# Reading the binding surface of YbeY

A tyrosine stood out from one helix of the site on YbeY, an endoribonuclease from Roseiflexus castenholzii. Beside it lay a hydrophobic patch and a group of acidic residues, all faced by a 94-residue helical minibinder. Every structure and effect on binding here came from a prediction model, so each is a plausible guess rather than a measurement.

Target sequence: MDDAEILVDVQVVPQYAAVVDATLVERAVAQTLRTDDVAGPVEISILITDDADVHRLNQTYRGVDAPTDVLSFAEDDDHSFVRPPDAPRYLGDIAISWDRVVAQAAEYGHSRERELAFLVVHGVLHLLGYDHERGPVDEADMRAREEAILGALGLSREG

Starting binder: QSVIQFLADLLRNDGGELSPEEWDRLIEESEEQIEEDPEEIVVYMFLFSRLARRARRVRARARSSGGSSEDAAQIEIQLRRVEEFLDRLEEARQ

Folding the sequences together gives this model.
Amino acid sequence: MDDAEILVDVQVVPQYAAVVDATLVERAVAQTLRTDDVAGPVEISILITDDADVHRLNQTYRGVDAPTDVLSFAEDDDHSFVRPPDAPRYLGDIAISWDRVVAQAAEYGHSRERELAFLVVHGVLHLLGYDHERGPVDEADMRAREEAILGALGLSREG
Amino acid sequence: QSVIQFLADLLRNDGGELSPEEWDRLIEESEEQIEEDPEEIVVYMFLFSRLARRARRVRARARSSGGSSEDAAQIEIQLRRVEEFLDRLEEARQ
């Protein structure tokens, strides 16, 4: 899929605008869709914000107090809805806590760039239907795919 | 039920069509809640952005399959209201 057929809307809250690489986010989305052979055109929205916002979205939208580093909000019940030929397929929204990116990068010994890209890739794979909670085989498969994508971005694990 | 929860519920339903007056009221109530709790502004922006994207898809459908041009025009008015609101929220955060 050509990158020109991917519409990525990246919004970063003002307090993080100077430190978040929005171009990296766009590249991570494109690489994930390319690796999974997703037919375009597609649209996806990414919000980079703080822990409080991600927590509030999780409580309000899902009604469950779940892990707060990344949330995926799929838009997949349009199959009964005829899409215009030129309209992009809207995959959904991803909300990411930059606070968790910074903390987890430090904890794991990764660059912040690798951690950000990982959460983007992880969120996109969830929008595409991957679910690591269905068992160890599915978890290993998803993890292998994530590492392959990060490798393609030049963000392989560092020793 | 809170305004944020109403917005979330509206997004879960395919047929969340509101009249222009209901949209104006919803936006006004959202502004009042943000004024009382400014920390919620990003969540409102997120939810209204999702509503705008849904409305754009509905507009495109109405235009492409021989749908009513009047329906598309009404959706366009709704989109303008939501986009103007999102612009105000963006400015208020800065």

Each step made substitutions in the baseline, the best binder up to that point.

## The hydrophobic patch and its surroundings

Step 1 was F46T+R93W. Binder Phe46 had packed against target Leu47, Leu57, Phe73 and Asp93, and binder Arg93 against target Pro14. Together, the substitutions compromised predicted affinity. Thr46 reached only Leu57, while Trp93 spread across target Val12, Val13 and Pro14. That gain probably could not repay the loss of a ring filling the patch.

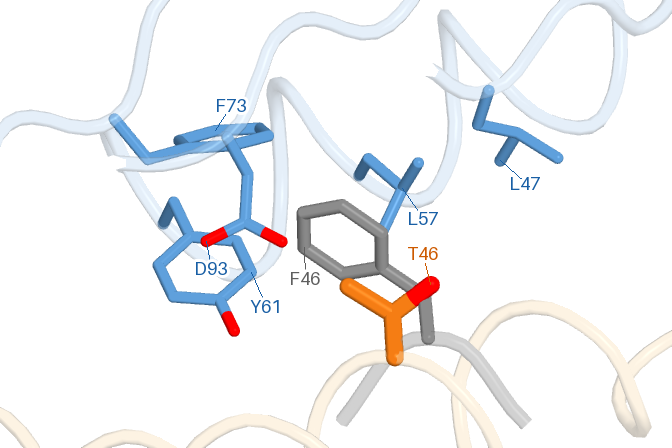
F46T near target Leu47, Leu57 and Phe73, with the old side chain gray, the new one orange and target residues blue. The close-ups each come from a single predicted structure, whose polar contacts are dashed; the discussion ignores those that don't recur across predictions.

Step 2, E39Y+F46Y+R61L, changed the same ring, along with binder Glu39, salt-bridged to target Arg56, and binder Arg61, resting on target Phe81. Modelled binding was far weaker than the baseline's. No reliable pose emerged; a buried hydroxyl or the lost charge pair could have been responsible.

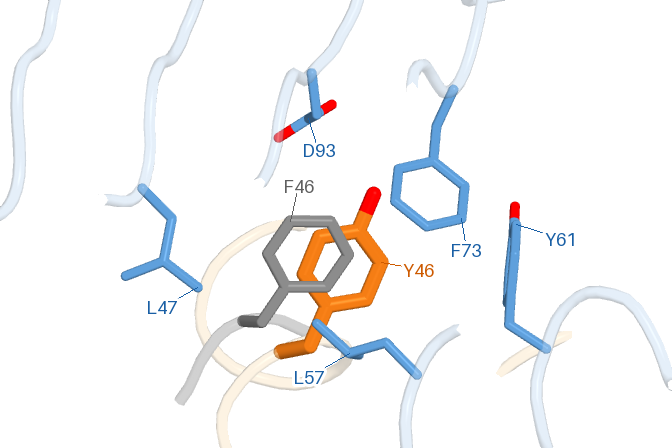
F46Y near target Leu47, Leu57 and Phe73.

In step 3, Q5H+R61I, binder Gln5 had grazed target Thr60, and binder Arg61 had lain on target Phe81. The variant was expected to bind about as tightly as the baseline. His5 found no lasting partner, and Ile61 still met Phe81, suggesting that this contact needed no charge.

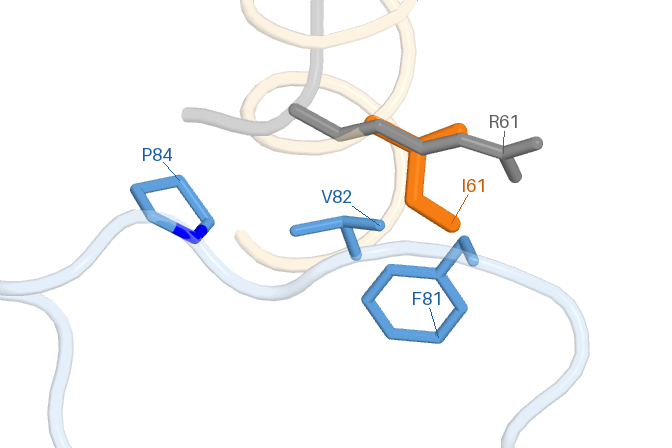
R61I near target Phe81, Val82 and Pro84.

## The acidic patch

Step 4 was R50N+R53L. Binder Arg50 had formed salt bridges with target Glu75 and Asp93 and hydrogen-bonded to the Phe73 backbone. Binder Arg53 had paired with target Asp9 and Asp93 and hydrogen-bonded to Ser45 and Tyr90. Interaction was predicted to be strongly disfavoured. The model could not place the binder confidently, plausibly because the target's carboxylates had lost their positive partners.

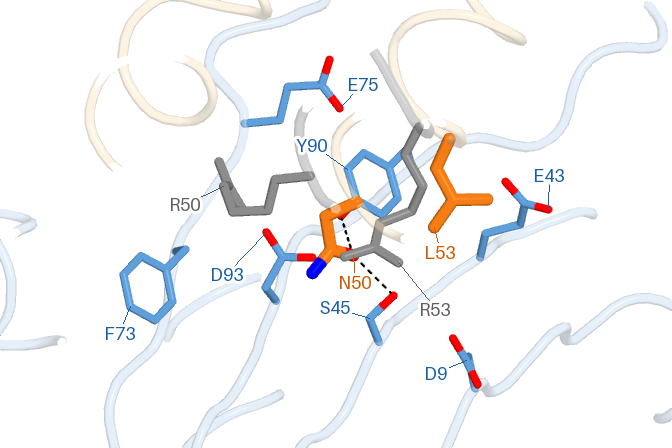
R50N+R53L near target Asp9, Glu75 and Asp93.

Step 5, R50Q+R53L, replaced the same salt-bridging arginines, with a longer amide at binder position 50. Computed affinity fell sharply. The pose was again uncertain, so extra reach apparently could not replace charge.

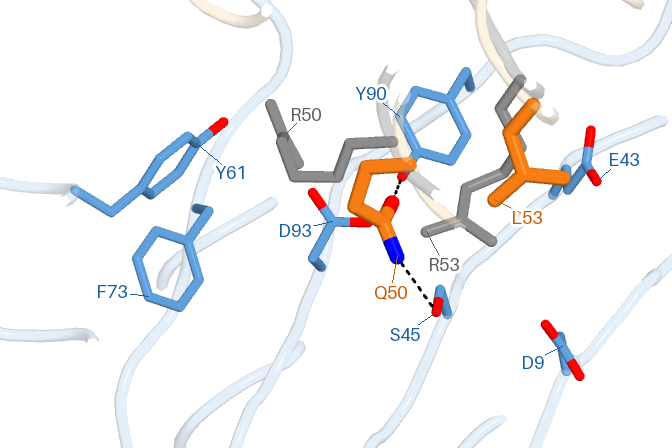
R50Q+R53L near target Asp9, Tyr90 and Asp93.

Step 6, R53L+R61A, kept binder Arg50 but removed Arg53 from the target's acids and Arg61 from target Phe81. Predicted binding was much weaker than the baseline's, with no trustworthy pose. R53L, common to steps 4 to 6, was the likeliest cause, although it was never tested alone.

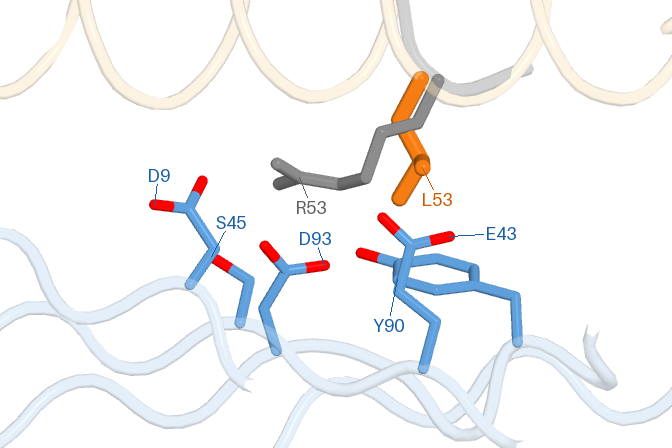
R53L, laid onto the earlier design's pose, near target Asp9, Ser45 and Asp93.

## Along the binder's helices

In step 7, R12E+R61S, binder Arg12 had hydrogen-bonded to the backbone of target Tyr61, and binder Arg61 had leaned on target Phe81. The variant was expected to bind more tightly and became the baseline. Glu12 only brushed Tyr61, but Ser61 kept Phe81 and hydrogen-bonded to the target's Val82 backbone, while binder Arg50 gained packing on Phe73. A short hydroxyl side chain may have suited the loop's exposed backbone.

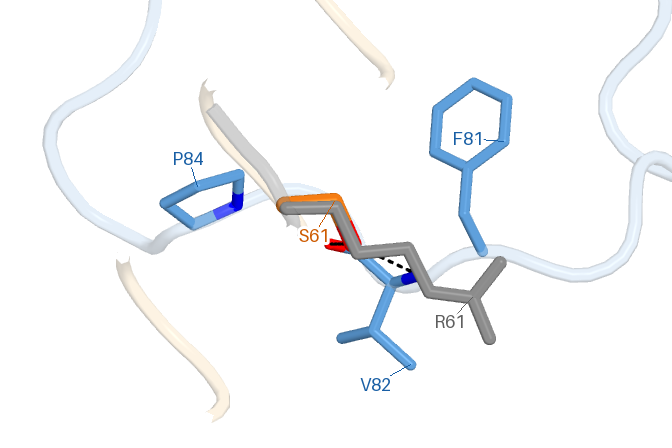
R61S near target Phe81, Val82 and Pro84.

Step 8, R53K+R93T, altered binder Arg53, among target Asp9, Ser45, Tyr90 and Asp93, and binder Arg93, on target Pro14. Interaction was favoured in the model, and both substitutions were carried forward. Lys53 lost Asp9 but kept its other partners, including the Asp93 salt bridge, while Thr93 scarcely reached Pro14. Binder Glu40 also paired with target Arg56. Positive charge at position 53 seemed to suffice, though the source of the gain was unclear.

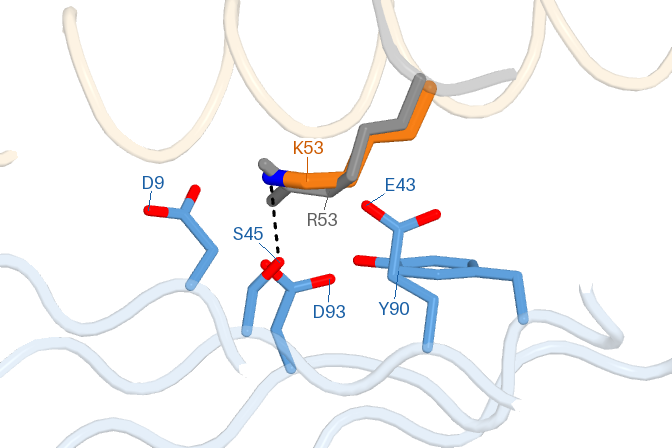
R53K near target Ser45, Tyr90 and Asp93.

Step 9 was V42R+R57L+A60I. Binder Val42 had packed on target Val13, Leu47 and Asp53; binder Arg57 had touched Phe81 and paired with Glu75; binder Ala60 had met Pro84. Predicted affinity was compromised. Arg42 lost Leu47, and Leu57 lay on Phe81 and Tyr90 without the salt bridge, although Ile60 added Ala87. Putting charge on a nonpolar surface while removing it beside an acid probably outweighed the added packing.

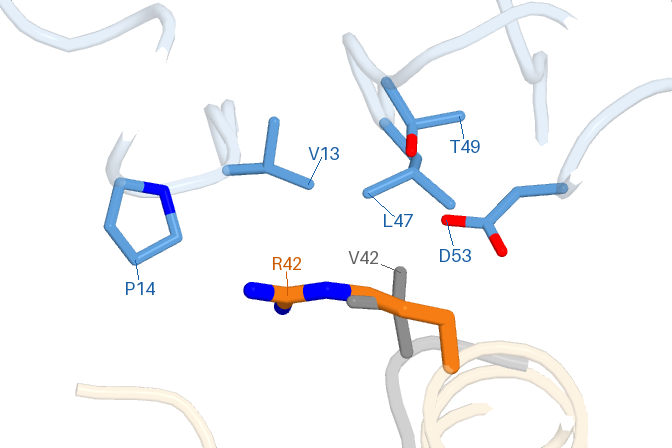
V42R near target Val13, Leu47 and Asp53.

In step 10, V43A+T93L, binder Val43 had sat against target Asp53, Arg56 and Leu57, with binder Thr93 skimming Pro14. Modelled binding was weaker than the baseline's. Leu93 packed on Pro14, but Ala43 retained only Arg56, and binder Glu40 lost its salt bridge. Alanine was probably too small to cover target Leu57.

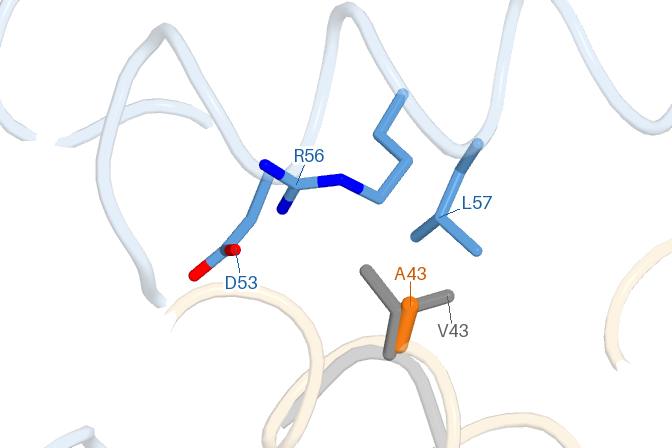
V43A near target Asp53, Arg56 and Leu57.

## The target helix bearing Tyr61

Step 11 was L11S+L47I+E90Q. Binder Leu11 had grazed target Tyr61, binder Leu47 had packed on it, and binder Glu90 had no steady partner. The variant was predicted to bind more tightly and became the baseline. Ser11 hydrogen-bonded to Tyr61, Ile47 kept its packing, and binder Phe46 now reached the ring too, while Gln90 stayed clear. Binder Glu39 took over from Glu40 at target Arg56. Serving both the polar and aromatic character of tyrosine may have helped, though no substitution was isolated.

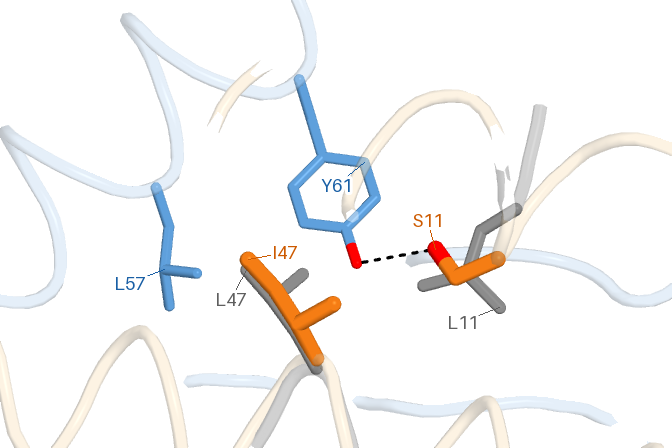
L47I and L11S near target Leu57 and Tyr61.

In step 12, I4L+R59A+A92K, binder Ile4 had lightly touched target Thr60, while binder Arg59 and Ala92 had no regular contact. Computed interaction was essentially unaffected, so the baseline stood. Leu4 packed on target Arg56, apparently to little benefit, and the others stayed off the target.

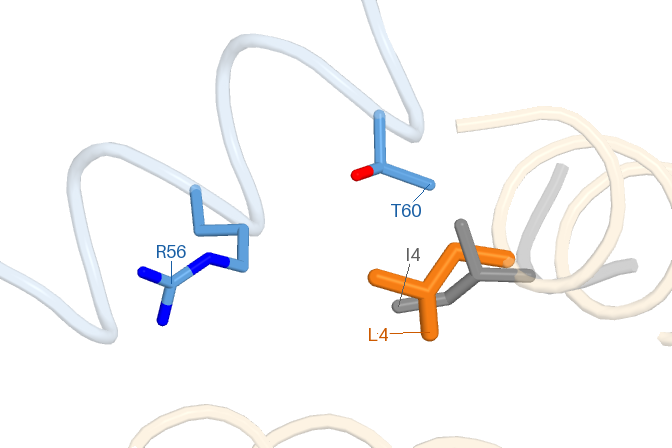
I4L near target Arg56 and Thr60.

Step 13, I4L+S65K, revisited binder Ile4 beside target Thr60 and changed binder Ser65, which lacked a partner. Predicted affinity was conserved. Leu4 merely brushed Thr60 this time, and Lys65 found nothing, suggesting that both positions were peripheral.

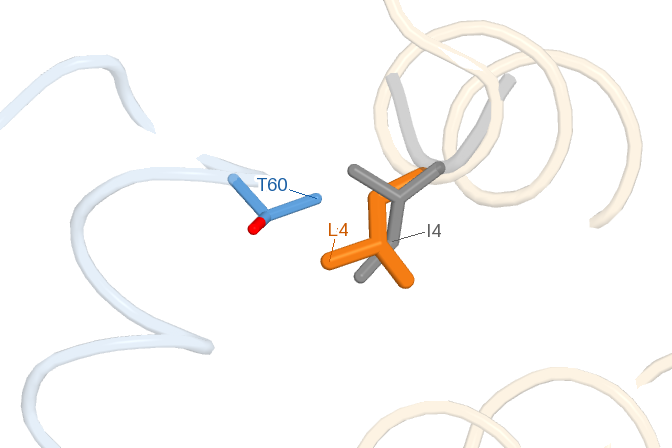
I4L near target Thr60.

In step 14, E40L+E91V, binder Glu40 had just reached target Arg56, and binder Glu91 had no stable contact. Expected binding was on par with the baseline's. Leu40 also only grazed Arg56, and Val91 stayed clear. With binder Glu39 paired to that arginine, a second acid was probably dispensable.

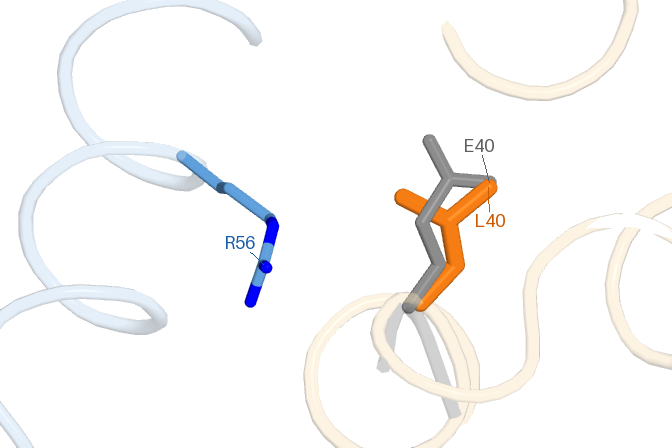
E40L near target Arg56.

## The flanks of the site

In step 15, E17K+S64V, binder Glu17 had lain in a loop without a steady partner, and binder Ser64 had rested on target Pro84. The variant was modelled to bind about as tightly as the baseline. Lys17 stayed free, and Val64 added target Val82, a contact perhaps too exposed to matter.

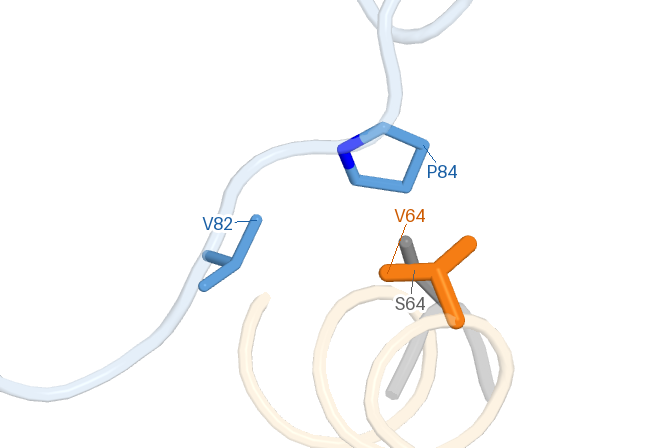
S64V near target Val82 and Pro84.

Step 16 was A8P+E39F. Binder Ala8 had packed on target Tyr61, and binder Glu39 had held target Arg56 by a salt bridge and a backbone hydrogen bond. Interaction was predicted to be heavily disfavoured. Phe39 kept only the backbone bond, and binder Pro8, Ser11 and Glu12 all lacked their former contact with Tyr61. Proline probably distorted the first helix, and the lost charge pair may have compounded the damage.

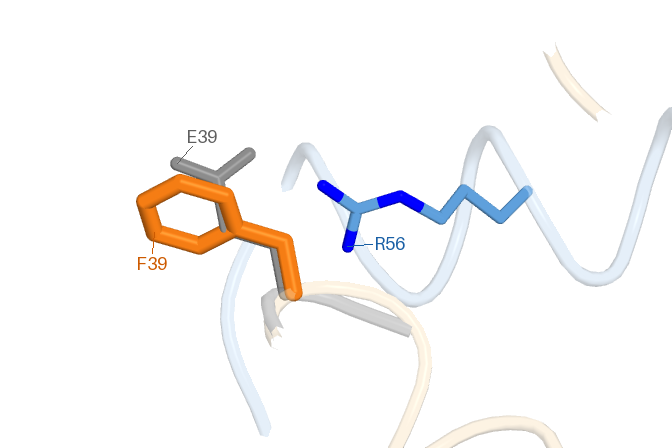
E39F near target Arg56.

In step 17, R54K+T93L, binder Arg54 had brushed target Phe81, and binder Thr93 had brushed Pro14. Computed affinity was conserved, leaving the baseline in place. Lys54 formed a salt bridge with target Glu75, and Leu93 packed on Pro14, so the contacts did not explain the lack of gain. The result did point toward V43A as the cause of the loss in step 10.

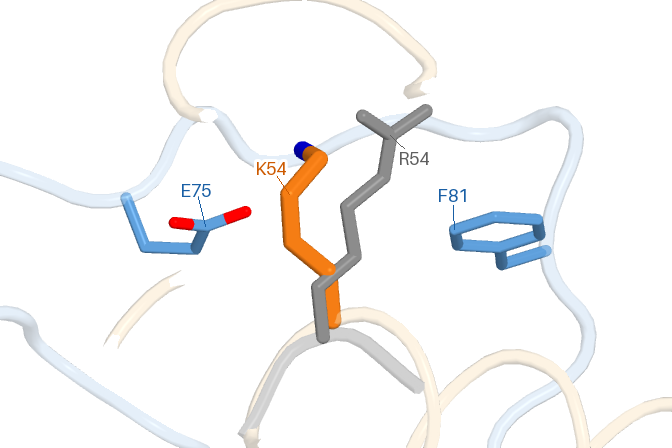
R54K near target Glu75 and Phe81.

## What this target wants from a binder

The best design came from step 11 and carried L11S+R12E+L47I+R53K+R61S+E90Q+R93T. It had a confidently modelled interface and was predicted to bind far better than the starting binder.

Best binder: QSVIQFLADLSENDGGELSPEEWDRLIEESEEQIEEDPEEIVVYMFIFSRLAKRARRVRASARSSGGSSEDAAQIEIQLRRVEEFLDRLQEATQ

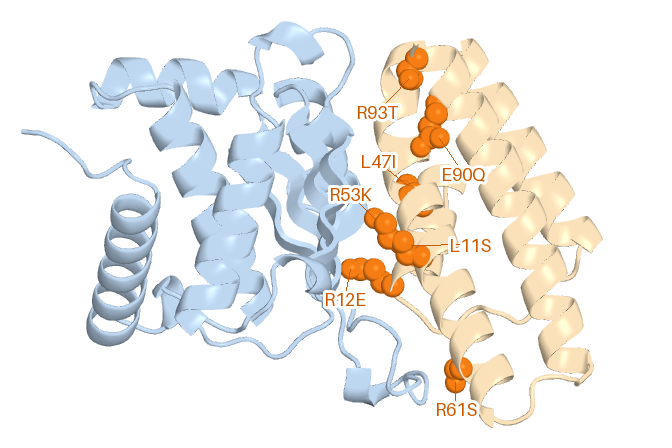
The whole final complex, with the target pale blue, the binder pale orange and side chains that differ from the start as orange spheres.

The predictions favoured a nonpolar centre on the binder's third helix: Phe46, flanked by Val42, Val43 and Ile47, covering target Leu47, Leu57, Phe73 and Tyr61. Beside it they favoured positive side chains, with binder Arg50 and Lys53 facing target Asp93, and binder Arg57 facing Glu75. An acid at binder position 39 complemented target Arg56. Small residues suited the margins, with binder Ala8 and Ser11 at target Tyr61 and binder Ser61 at the Val82 backbone.

Because substitutions always came in groups, the warnings were inferences too. The predictions argued against removing the positive charges over the acidic patch, shrinking the nonpolar centre or making it polar, placing an aromatic residue at binder position 39, and putting proline in the first helix. Extra packing at the rim appeared to buy little.